The target is a DUF4143 domain-containing protein from Spirochaetota.

Target sequence: MRNALAGIQSIAPGTDEYGKAFEHFIYEELRAWLDYHRDDRPLTFWRTQDKKEVDFIVGDGIAIEVKAAELPQYRHLKGLIAIADEATFKHRILVCQAPEPRLSEGIEILPVKAFLEALWADTLIE

Starting binder: SMTPMEKYIRAVRLSRRAPSPELRRLYDELDNIPVDTPANLRRIEAILDRLIAVAERLVREQEQ

However plausible they look, all the structures and binding effects here are computed, not measured.

The first trial paired I9A with L48I, and the predicted effect on binding was unfavorable. In the binder's first helix, I9 had rested against the target's I81 and D85, which alanine hardly reached, and binder Y8 lost touch with target K78. I48, in the third helix, made fuller contact with target Y74, but apparently not enough to compensate. The parent sequence, meaning the best design so far, stayed unchanged.

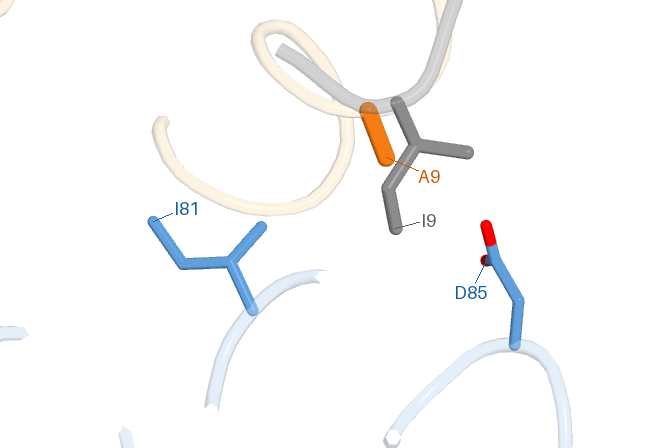
I9A beside target I81 and D85, with the old side chain in gray, the new one in orange and target residues in blue. Throughout, dashed lines are the polar contacts of just the one model drawn; the text goes by what most predictions agree on, which may be fewer bonds.

Next came V12D, I33V and L41K, which appeared in the model to enhance binding. V12, in the first helix, had lacked a steady partner, whereas aspartate formed a salt bridge with target K52, despite the like charge of target D50 nearby. Loop residue 33 kept its backbone hydrogen bond to target Y74, and residue 41, in the third helix, made no lasting contact either way. The salt bridge is a plausible explanation, though not an isolated one. All three mutations entered the parent sequence.

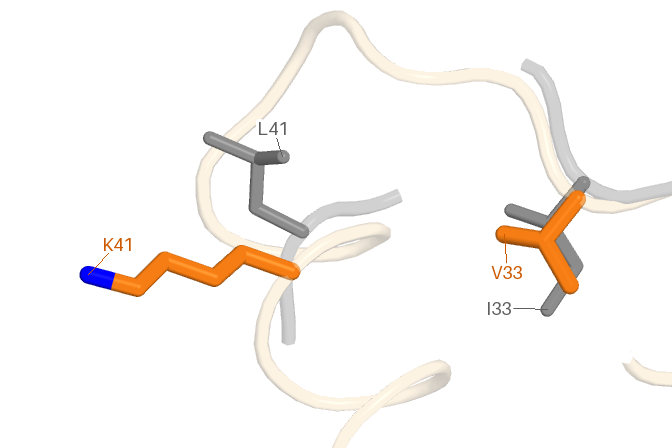
I33V and L41K, with no target residue close enough to be drawn.

Introducing I9Y, V33I and D36Y brought a steep decline in predicted binding. The model could no longer place the binder reliably. Previously, I9 had leaned on target D85, while the backbone at loop positions 33 and 36 had hydrogen-bonded to target Y74 and R102. Either tyrosine may have been too bulky.

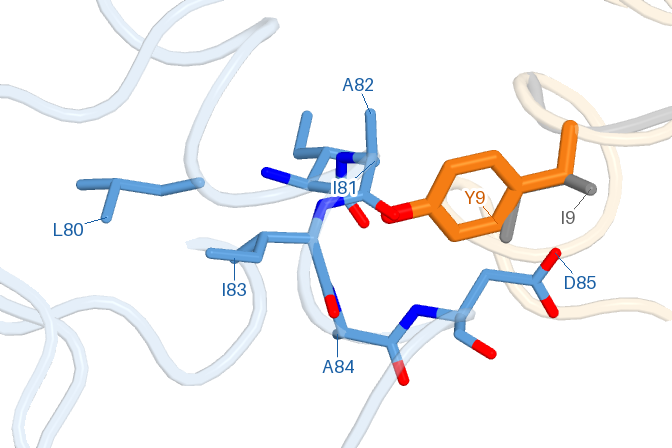
I9Y laid onto the earlier design's pose, beside target residues L80 through D85.

With I9F and N32L, computed binding deteriorated sharply versus the parent sequence. Again, no dependable pose emerged. Leucine could not supply the side-chain hydrogen bond that N32, in the second helix, can offer target R75. This was also a second setback involving a ring at position 9, hinting at limited room there.

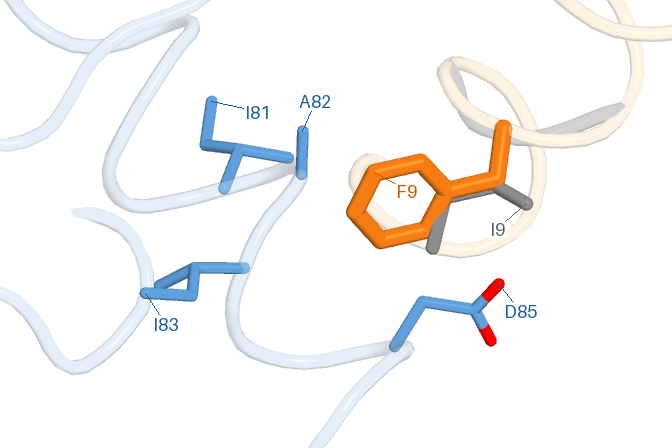
I9F laid onto the earlier design's pose, near target I81, A82, I83 and D85.

Should the binder carry D12V, V33I and R42A, its affinity would be expected to fall a long way. This trial gave up the salt bridge to target K52 and left the binding position uncertain. Yet the starting binder had docked with V12 and I33, and R42 in the third helix had no steady target contact, so the contacts don't explain so large a drop.

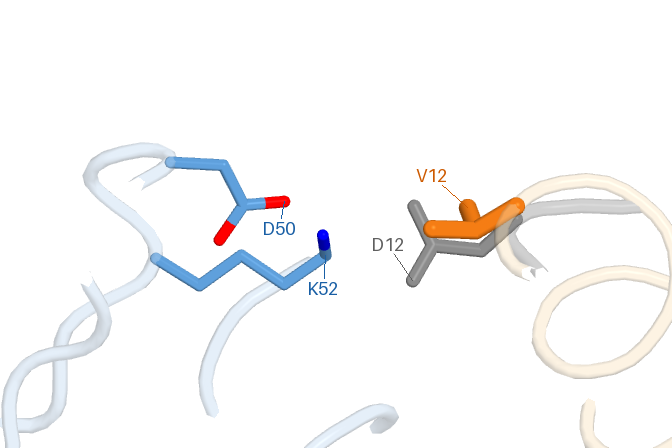
D12V laid onto the earlier design's pose, beside target D50 and K52.

For Y8F alone, the predicted effect was favorable. This first-helix ring kept its contacts with target K52, Y74, K78 and I81, and added A82. Removing the hydroxyl may have let it settle better among these nonpolar groups and lysine stems. F8 joined the parent sequence.

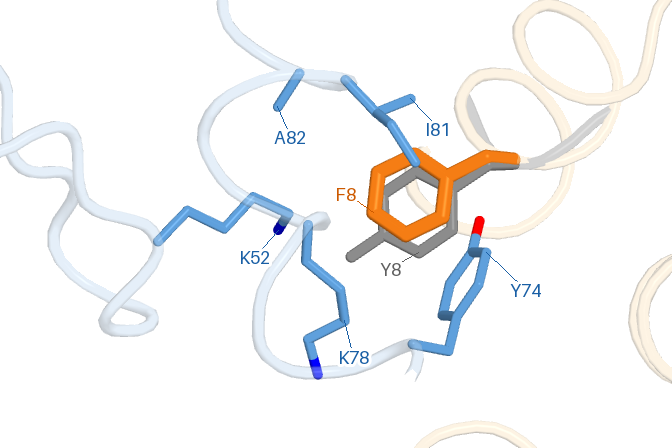
Y8F among target K52, Y74, K78, I81 and A82.

The following trial modeled M5N and E6Q, and they appeared to strengthen binding. Near the start of the first helix, asparagine preserved methionine's contact with target I81 and added a hydrogen bond to the backbone of target E105, something methionine's side chain cannot donate. Residue 6 had no regular partner before or after, and binder F8 lost its contact with A82. The hydrogen bond may have helped, but the mutations were not tested separately. Both were carried forward.

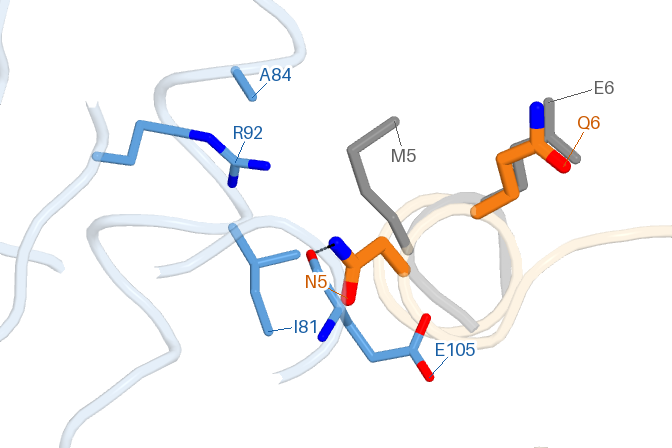
M5N and E6Q near target I81, A84, R92 and E105.

Reintroducing tyrosine with F8Y produced no real shift in predicted binding. Both rings touched target K52, Y74, K78 and I81, although binder V35 lost contact with Y74. Phenylalanine's earlier advantage may have depended on the A82 contact, which was now gone. The parent sequence kept F8.

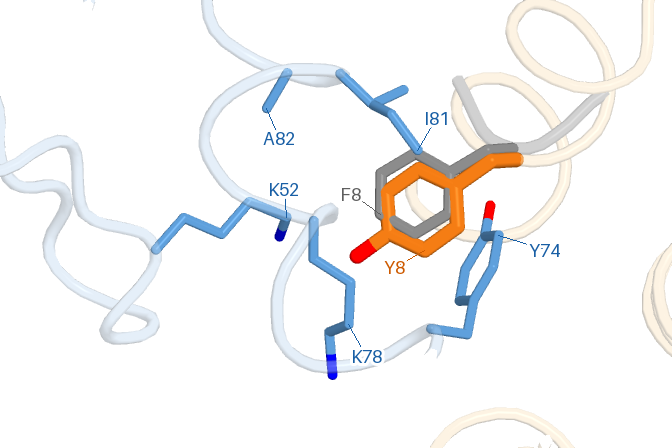
F8Y among target K52, Y74, K78, I81 and A82.

Under R16I and L48M, modeled binding fell far below that of the parent sequence. R16, in the first helix, had formed a salt bridge with target D50 while tolerating the positive K52 nearby. Isoleucine found no stable partner, and M48 pressed more fully against target Y74. The lost charge pair seems the likelier cause, though both trials that changed L48 went badly.

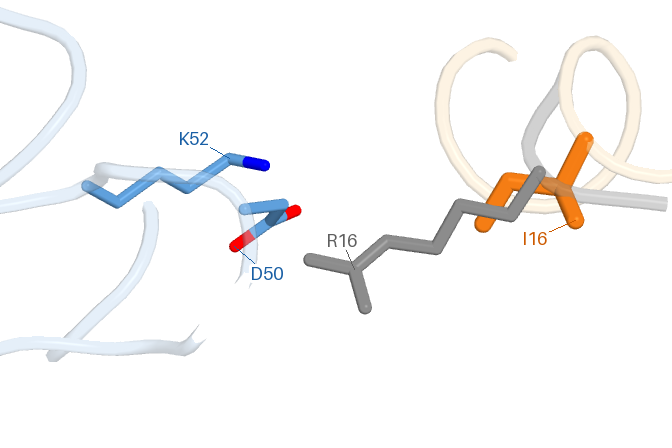
R16I near target D50 and K52.

A binder carrying F8Y, L30F and P34L was expected to lose affinity. Y8 kept target K78 and I81 but lost K52 and Y74. F30, in the second helix, still touched Y74, and L34 in the loop still touched target L71. The loop's other contacts shifted: V33 gained Y74, V35 gained P72 and D36 lost L71. Since F8Y alone had been neutral, the larger residue 30 or the loss of proline's rigidity may have disturbed the fit.

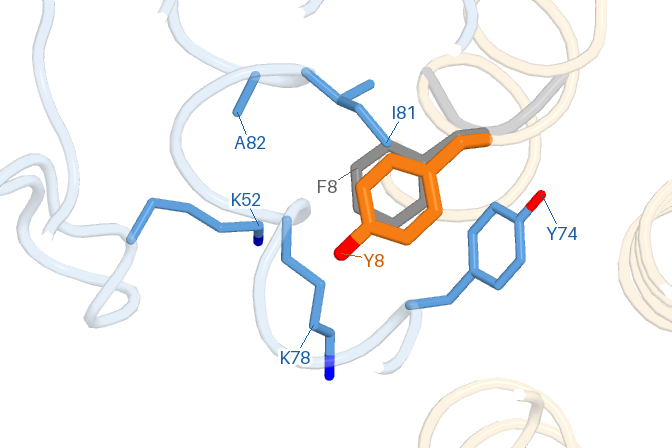
F8Y beside target K52, Y74, K78, I81 and A82.

The computed effect of L30Y was neutral. Tyrosine retained leucine's contact with target Y74 and also reached K78, while binder V33 and V35 gained contacts with Y74 and P72, respectively. Binder F8 lost Y74, however, suggesting that the ring redistributed packing without improving it. L30 stayed.

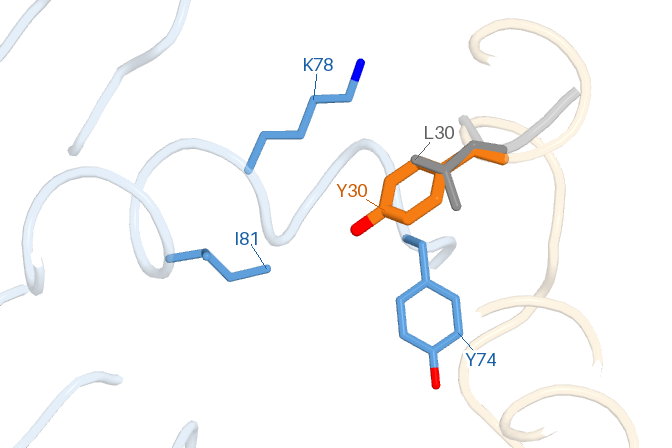
L30Y beside target Y74, K78 and I81.

When I9L was modeled, it appeared to leave binding unaffected. Leucine met target I81 and D85 just as isoleucine had, suggesting that either branching pattern suits this spot at this size. I9 was retained.

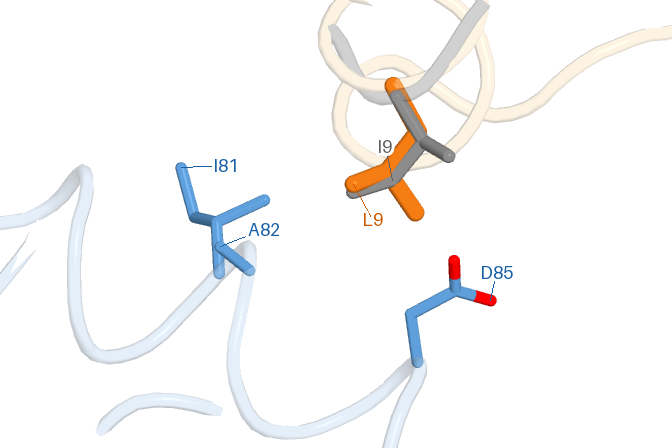
I9L beside target I81, A82 and D85.

Bringing in P4E, D12V and P34M gave a decline in predicted binding. Early in the first helix, E4 kept proline's contact with target E105 but put two negative charges together. V12 touched target K52 without a salt bridge. M34 added target Q73 to its L71 contact, and the hydrogen bond to target R102 passed from binder D36 to V35. The two charge changes plausibly outweighed the extra packing.

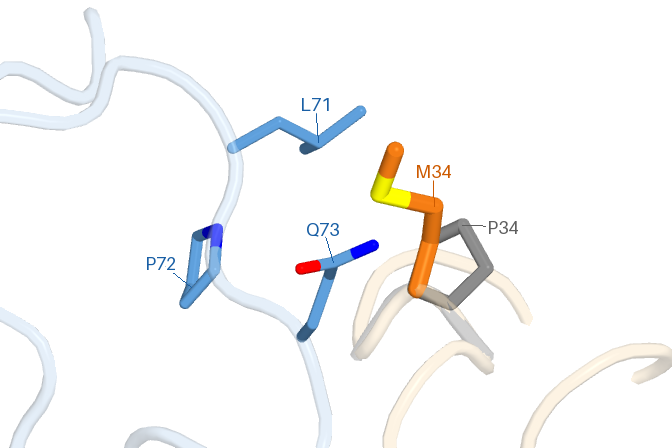
P34M beside target L71, P72 and Q73.

With D12S and D31E, computed binding also slipped behind the parent sequence. Serine only grazed target K52, losing the salt bridge. In the second helix, the longer E31 kept its backbone hydrogen bond and packing with target R75 and its salt bridge to K78, but no longer nestled against that lysine. Binder I9 gained target A82. Every trial that replaced D12 had fared worse, though none changed it alone.

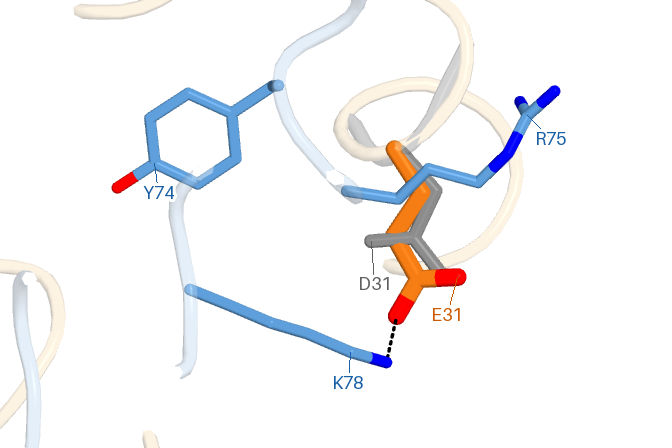
D31E beside target Y74, R75 and K78.

Given K41R, the binder's affinity was expected to hold steady. Lysine had made no consistent target contact, and arginine merely brushed target E105, probably too distantly to form a useful charge pair. K41 remained.

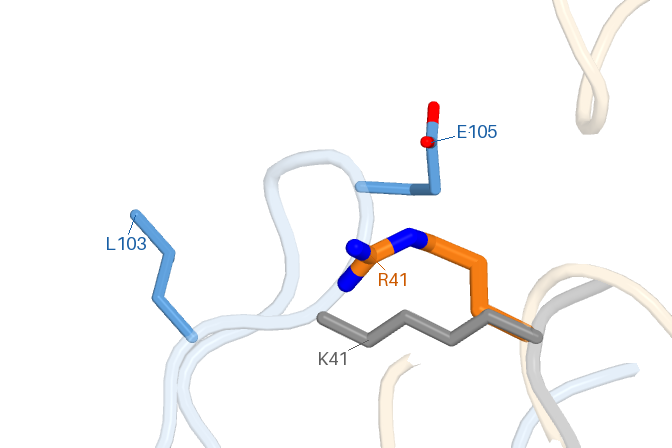
K41R near target L103 and E105.

For I9L with N32Y, the predicted effect was neutral. L9 again lay against target I81 and D85, while Y32 traded a hydrogen bond to target R75 for packing against it. Aromatic rings often sit well against arginine, which could explain the even exchange. Neither mutation was kept.

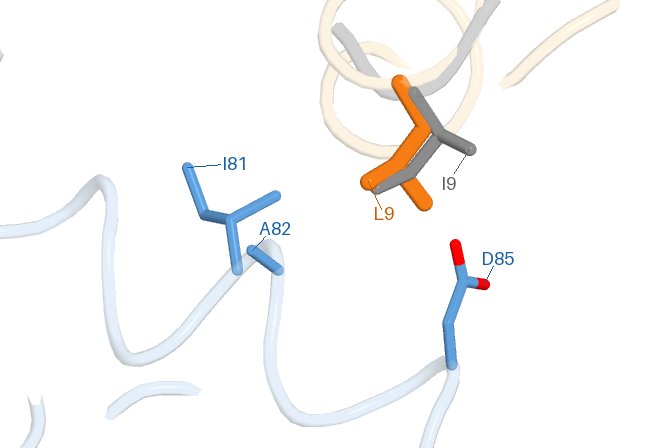
I9L next to target I81, A82 and D85.

Modeled together, P4R, L30W and D36W appeared to impair binding severely. These positions had touched target E105, Y74 and L71, respectively, and D36 had also hydrogen-bonded to R102. With no trustworthy pose to inspect, crowding by the tryptophans is only a guess, although an aromatic residue at 36 had accompanied a similar collapse before.

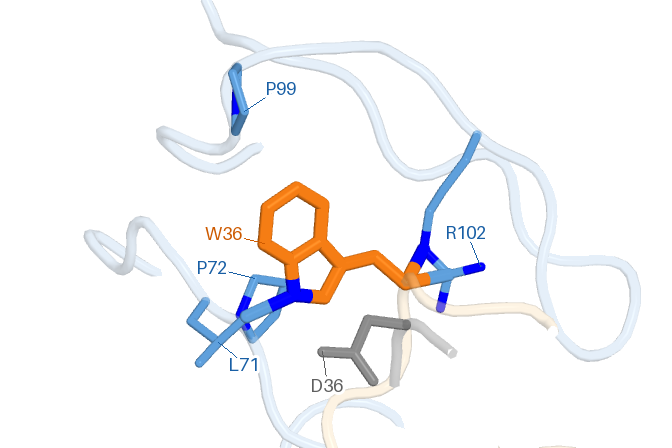
D36W near target L71, P72, P99 and R102.

Introducing F8Y, L30V and K41I left predicted binding about where it was. Y8 kept the ring's partners, the smaller V30 still reached target Y74, and I41 remained out of steady contact. Binder T3 gained a hydrogen bond to target E105, while N5 gained one to Y74 and now bonded to E105 through its own backbone. These rearrangements did not displace the parent sequence.

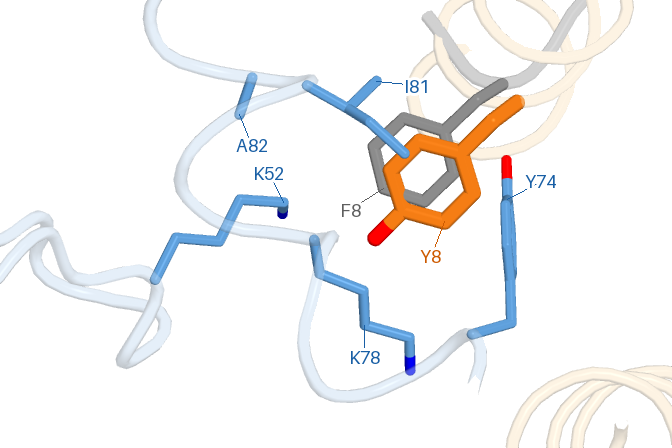
F8Y surrounded by target K52, Y74, K78, I81 and A82.

With N5D, R13V and D31T, computed binding deteriorated. D5 still touched target I81, but lost the hydrogen bond to E105 and brought a like charge near it. V13, in the first helix, gave up the salt bridge to target D85, and T31 gave up the one to K78 while holding on to R75. Binder F8 lost I81, and I9 exchanged D85 for A82. Poorer charge matching probably contributed, though no single mutation can be blamed.

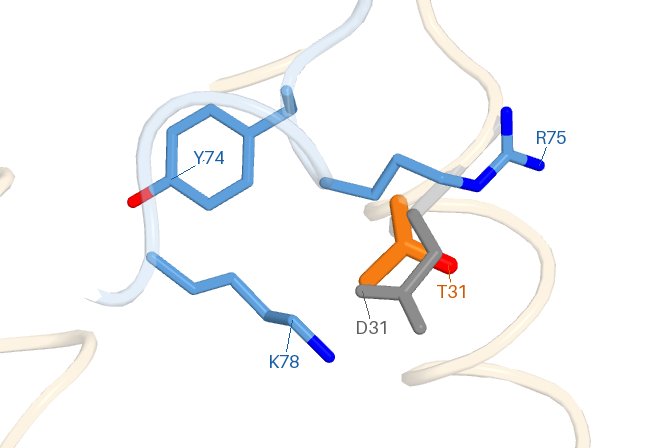
D31T beside target Y74, R75 and K78.

The best design overall was the one from the seventh trial, carrying M5N, E6Q, Y8F, V12D, I33V and L41K. It was predicted to bind far better than the starting binder, with a confidently modeled interface.

Final binder: SMTPNQKFIRADRLSRRAPSPELRRLYDELDNVPVDTPANKRRIEAILDRLIAVAERLVREQEQ

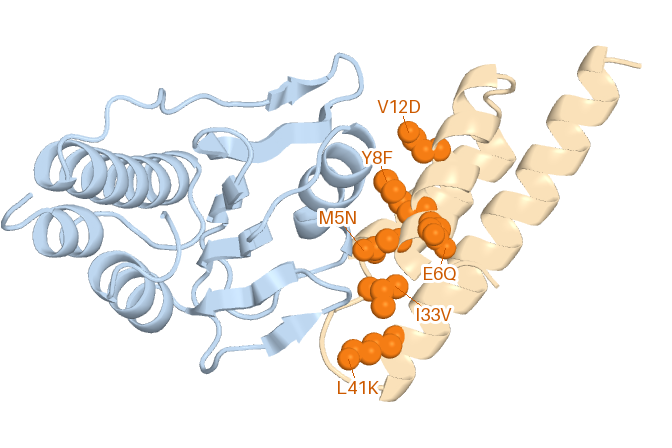
The final complex, with the target in pale blue, the binder in pale orange and side chains that differ from the start as orange spheres.

The predictions favor a binder that covers the target's Y74, K78 and I81 with an aromatic ring at position 8 and a medium-sized aliphatic residue, isoleucine or leucine, at 9. Binder L30 and I44 also meet Y74, and position 30 tolerated valine or tyrosine. Around this patch, the favored designs match charges: binder D12 with target K52, R13 with D85, R16 with D50, and D31 with K78. Binder N5 offers a hydrogen bond to the backbone of target E105, and asparagine or tyrosine at 32 suits target R75.

Binder residues 31 to 36 supply backbone hydrogen bonds to target R75, Y74, P72 and R102, and the predictions favor keeping P34, V35 and D36 in that stretch. Position 41 appears permissive. The changes to avoid, though seen only in combination with others, are alanine or a ring at 9, a ring at 36, acidic residues at 4 or 5 beside target E105, and anything that removes the salt bridges.